A binder for this site on the ribonuclease P protein component has to cover hydrophobic side chains while accommodating the charged residues and exposed backbone around them. All structures and outcomes described here are computed predictions, with no experimental test behind them.

Target sequence: MRHTFKKSERLSKEKWIKELFEKGSSFYLHPFKVIYIQHPDSALAHQVLITVPSRQFKKAVDRNKIKRRIREAFRTQKHLLLVAPAMAIGVLYTAKSIVSFAQIREKVLQVISTLNGLSNASALHKSNPE

Starting minibinder, 84 residues: MTLYEKFKKDFNKSFVNEGMLIDLFGKKKSDKIMKDLKKIFKKIEKKYKKKGMSLEEILNDPKVQKESRREFAKHLAKQFLKND

One target helix places nonpolar Ile17 and Phe21 among charged Glu14, Lys18 and Glu22. Nearby strands offer a similar mixture, including Ser26, Lys33, Ile35 and Leu92.

## Variant 1: position 15

Binder loop residue Phe15 rests against target Ser26, Lys33 and Ile35. What happens with aspartate in place of Phe15?

Predicted affinity rises, making this the running best. Asp15 touches Ser26 and hydrogen-bonds to its backbone, which may suit this strand better than a ring does. Other contacts shift too: binder Val16 reaches target Ile35, while binder Asp23 loses its backbone hydrogen bonds to target Ser54 and Arg55.

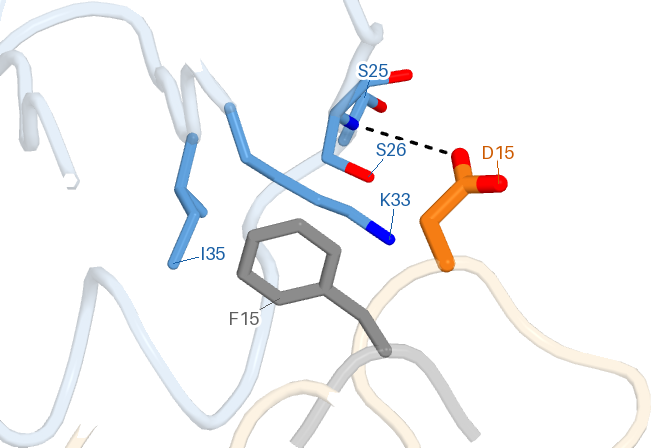
Aspartate (orange) in place of Phe15 (gray), with target Ser25, Ser26, Lys33 and Ile35 (blue). Each close-up shows one of several predicted models, with close polar atoms joined by dashes; the text follows the consensus of the predictions, so the two can differ.

## Variant 2: position 16

In the same binder loop, Val16 now touches target Ile35. How does isoleucine in place of Val16 fare?

Predicted binding is weaker, so valine stays. No reliable bound arrangement emerges to explain why the extra carbon is unfavorable.

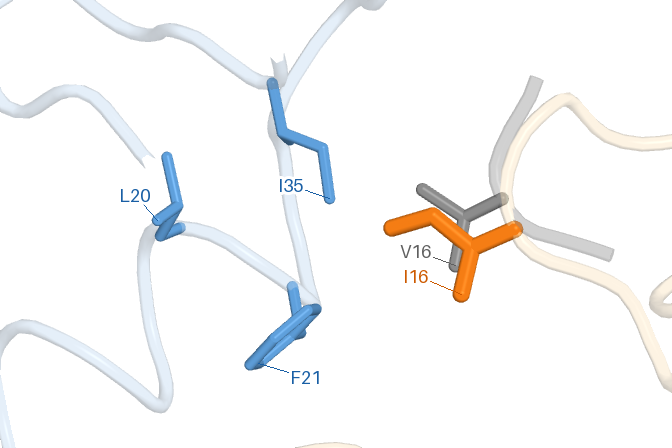
Isoleucine in place of Val16, with target Leu20, Phe21 and Ile35.

## Variant 3: position 76

Leu76, in the binder's C-terminal helix, lies against target Phe21. What follows from isoleucine in place of Leu76?

The modelled interaction gets stronger, and Ile76 is carried forward. It still meets Phe21, although binder Val16 loses target Ile35. Branching nearer the backbone may fit the ring better, but the contacts do not settle this.

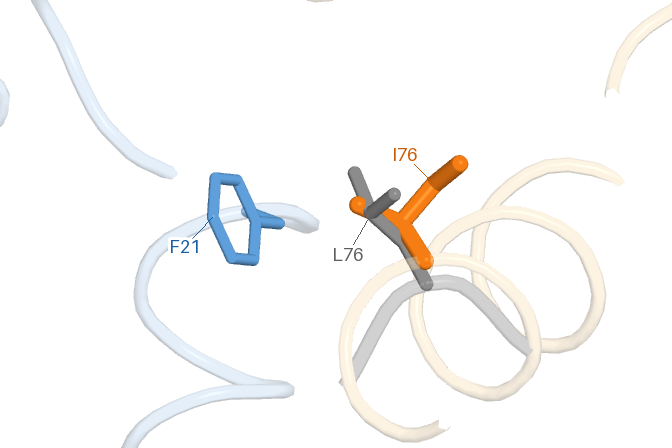
Isoleucine in place of Leu76, with target Phe21.

## Variant 4: position 69

From that binder helix, Arg69 touches target Glu22 and hydrogen-bonds to the target backbone at Phe21 and Glu22. What does lysine in place of Arg69 do?

Predicted affinity falls sharply, and arginine stays. The binder's placement becomes uncertain. Since lysine keeps the positive charge, arginine's reach and multiple hydrogen-bond donors probably matter here.

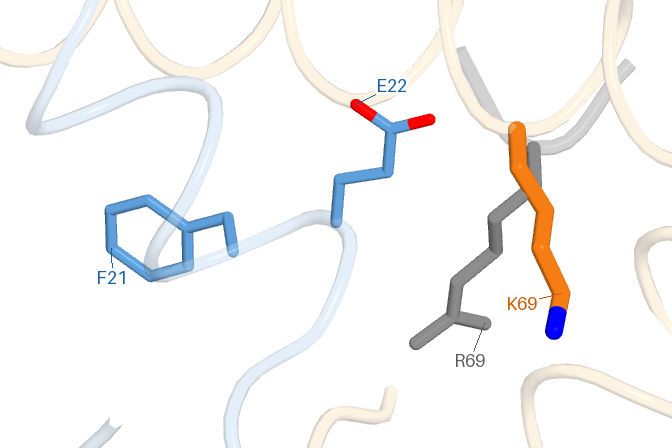
Lysine in place of Arg69, with target Phe21 and Glu22.

## Variant 5: position 23

Asp23, in the binder's second helix, only grazes target Pro53, Arg55 and Leu92. What comes of tryptophan in place of Asp23?

A large predicted loss leaves the running best unchanged. The complex cannot be modelled with confidence; the bulky ring may not fit, or the acid may be valuable near basic target residues.

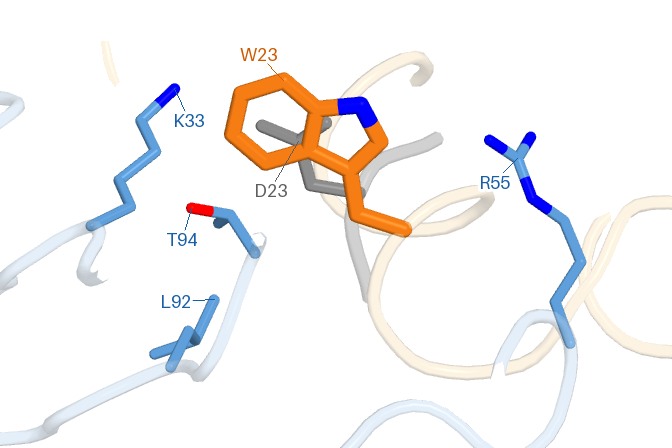
Tryptophan in place of Asp23, with target Lys33, Arg55 and Leu92.

## Variant 6: position 15

Binder Asp15 contacts target Ser25 and Ser26, hydrogen-bonding to the latter's backbone. How does glutamine in place of Asp15 compare?

Predicted binding is much weaker, so aspartate remains. No dependable geometry results, leaving both the added length and the lost charge as possible causes.

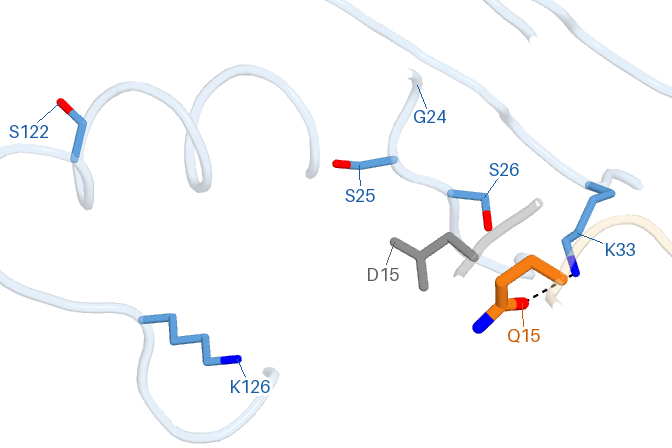
Glutamine in place of Asp15, with target Gly24, Ser25, Ser26 and Lys33.

## Variant 7: position 78

Lys78, on the binder's C-terminal helix, brushes target Glu14. What is the effect of arginine in place of Lys78?

Predicted affinity is about the same, and the replacement is not kept. Arg78 settles against Glu14 in a salt bridge, but water may compete too well for these charges to allow a net benefit.

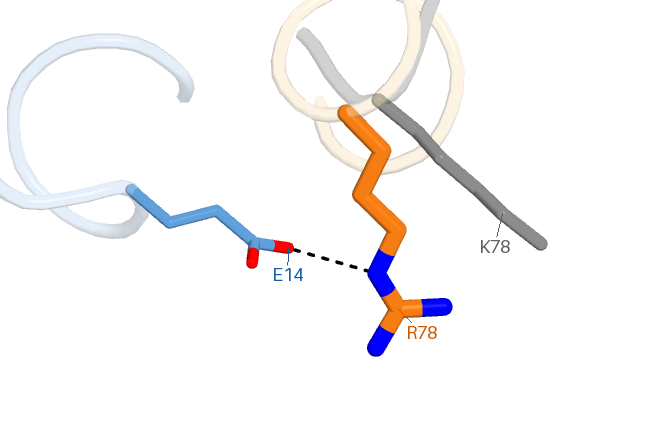
Arginine in place of Lys78, with target Glu14.

## Variant 8: position 81

Farther along that helix, binder Leu81 leans on target Glu14 and Ile17. What happens with aspartate in place of Leu81?

The modelled interaction gets weaker, and leucine stays. Asp81 makes no lasting target contact, and binder Asp84 loses a salt bridge to target Lys67. A short acid probably covers Ile17 poorly and is repelled by Glu14.

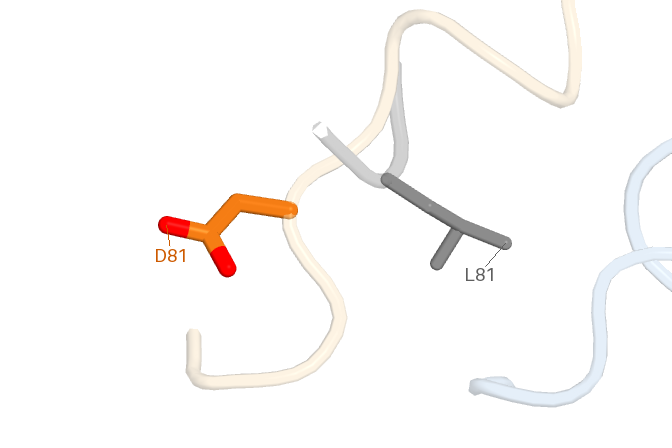
Aspartate in place of Leu81, with the old binder laid onto the new pose and no target residue near enough to draw.

## Variant 9: position 15

Binder Asp15 sits against target Ser25 and Ser26. What about the similarly sized asparagine in place of Asp15?

Predicted affinity falls steeply, so Asp15 is retained. The bound arrangement is unreliable, but the close match in size points to the lost carboxylate as the likely cause.

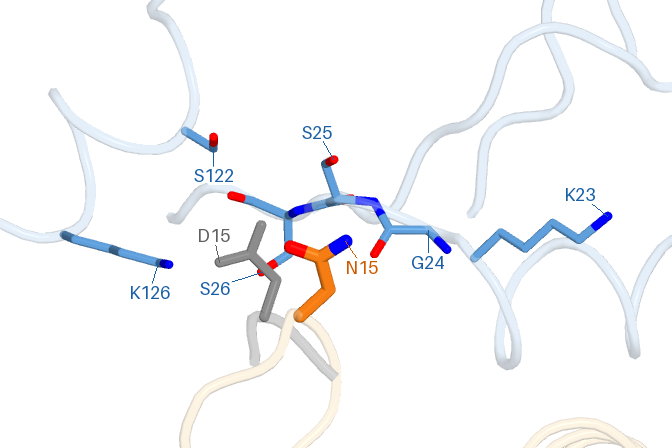
Asparagine in place of Asp15, laid onto the earlier design's pose, with target Gly24, Ser25 and Ser26.

## Variant 10: positions 15 and 26

Binder Asp15 bonds to target Ser26, while binder loop residue Gly26 just reaches target Arg55. How does glutamine in place of both Asp15 and Gly26 fare?

The pair brings a large predicted loss, and neither is kept. No trustworthy complex emerges. Gln15 alone already causes a large predicted loss, so the contribution of Gln26 is unknown.

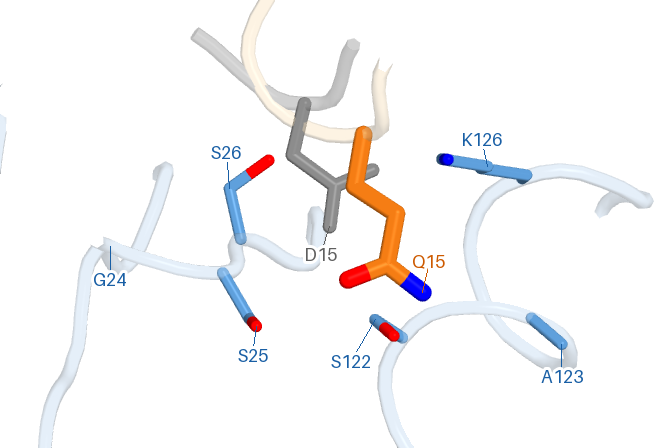
Glutamine in place of Asp15, laid onto the earlier design's pose, with target Gly24, Ser25 and Ser26.

## Variant 11: position 72

Phe72, in the binder's C-terminal helix, makes marginal contact with target Phe21. What does methionine in place of Phe72 do?

Predicted binding is much stronger, and this becomes the running best. Met72 also only skims Phe21, but binder Val16 now rests on that ring. Flexible methionine may let its neighbors settle, though its own contacts do not explain so large an effect.

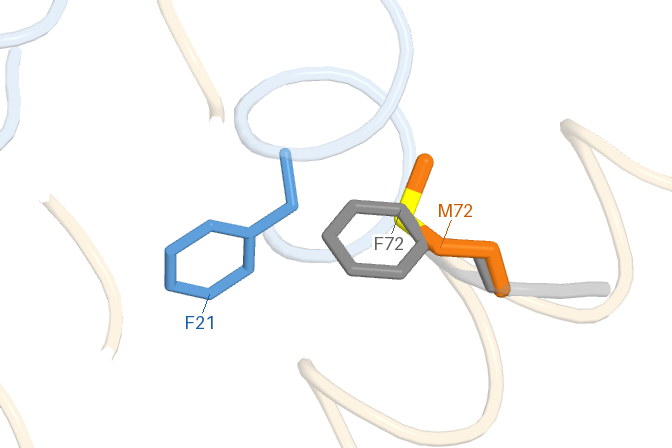
Methionine in place of Phe72, with target Phe21.

## Variant 12: position 77

On the same helix, binder Ala77 nestles against target Ile17 and Lys18. What follows from arginine in place of Ala77?

The modelled interaction gets far weaker, so alanine stays. The binder has no well-defined placement. A long cationic side chain probably crowds the facing helices and repels Lys18.

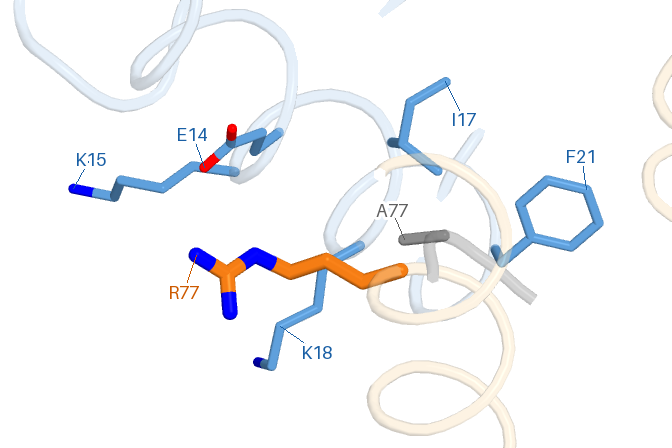
Arginine in place of Ala77, with target Glu14, Ile17, Lys18 and Phe21.

## Variant 13: position 83

Binder Asn83, at the end of that helix, has no consistent target partner. How does histidine in place of Asn83 compare?

Predicted binding is essentially unchanged, and asparagine remains. Histidine finds no regular partner either, suggesting that this position lies outside the interface.

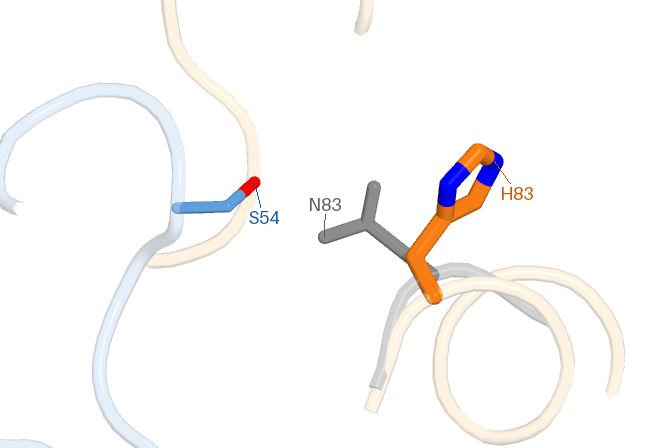
Histidine in place of Asn83, with target Ser54.

## Variant 14: position 70

Earlier in the helix, binder Arg70 lightly touches target Lys18 and Glu22. What comes of glutamate in place of Arg70?

Predicted affinity falls, and the running best keeps arginine. Glu70 sits close to the similarly charged Glu22, so repulsion is a likely cause.

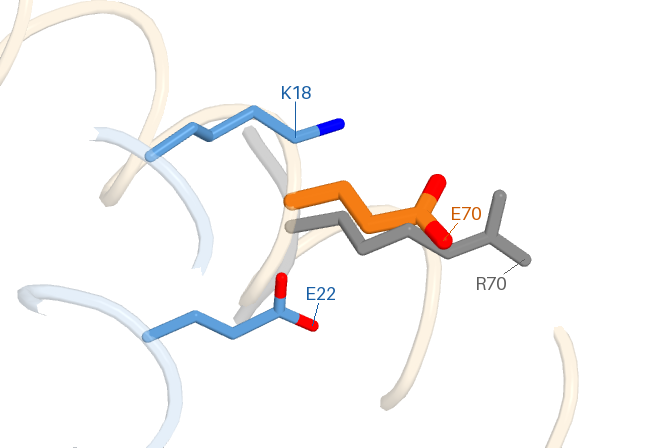
Glutamate in place of Arg70, with target Lys18 and Glu22.

## Variant 15: position 15

Binder Asp15 touches target Ser25 and bonds to the backbone of target Ser26. What happens with histidine in place of Asp15?

The predicted loss is large, and aspartate stays. His15 touches Ser26 and hydrogen-bonds with target Gly24 and Lys33, while binder Ile22 loses a hydrogen bond to target Arg55. The new contacts apparently cannot substitute for the carboxylate.

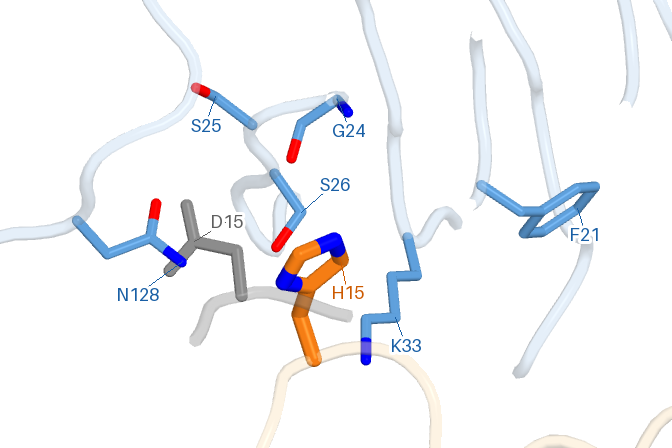
Histidine in place of Asp15, with target Gly24, Ser25, Ser26 and Lys33.

## Variant 16: positions 78 and 84

Binder Lys78 grazes target Glu14, and the binder's terminal Asp84 brushes target Ile50 and Lys67. What is the effect of glutamine in place of both Lys78 and Asp84?

The result is a predicted gain, and both are kept. Gln78 only skims Glu14, Gln84 just reaches target Thr51, and binder Val16 regains target Ile35. These contacts offer no clear explanation, and neither replacement can be credited alone.

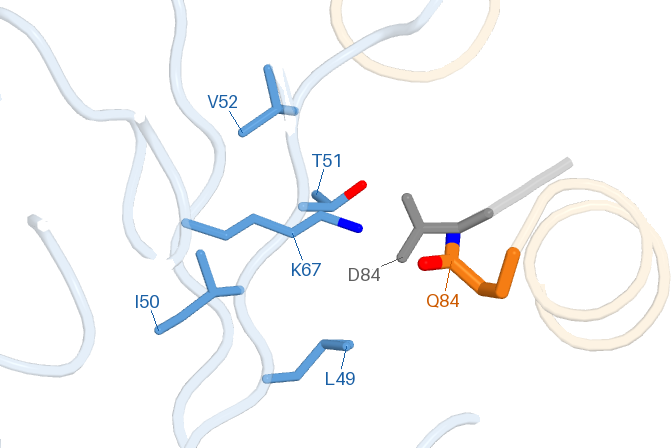
Glutamine in place of Asp84, with target Ile50, Thr51 and Lys67.

## The overall best design

The best design carries Asp15, Met72, Ile76, Gln78 and Gln84. Its interface is confidently modelled, and its predicted binding is much stronger than the starting design's.

Final sequence: MTLYEKFKKDFNKSDVNEGMLIDLFGKKKSDKIMKDLKKIFKKIEKKYKKKGMSLEEILNDPKVQKESRREMAKHIAQQFLKNQ

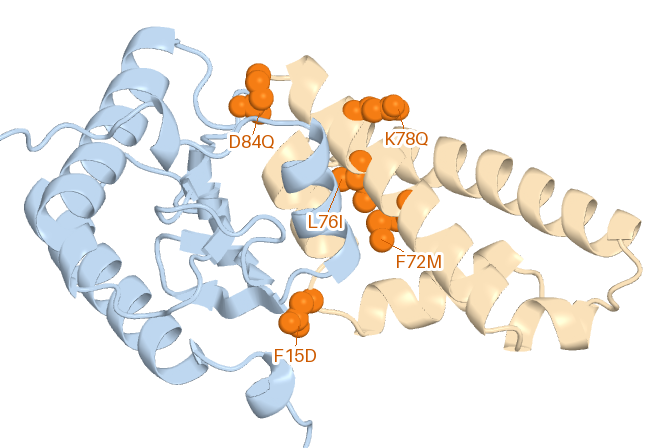
The final complex, with the target pale blue, the binder pale orange and side chains that differ from the start as orange spheres.

## What this target wants

The predictions favor hydrophobic cover for target Phe21, supplied by binder Val16, Leu24, Ala73, Ile76 and Phe80, with methionine nearby at position 72. Against target Ile17, they favor small Ala77 and nonpolar Leu81 on the binder. The preferred polar groups are specific: binder Asp15 by the backbone of target Ser26, and binder Arg69 by the backbone of target Glu22.

On the binder, the predictions disfavor amides or rings at position 15, isoleucine at 16, tryptophan at 23, lysine at 69, arginine at 77, and acids at 70 or 81, near target glutamates. An added salt bridge at 78 leaves predicted affinity about level, whereas side-chain shape around target Phe21 appears to matter considerably.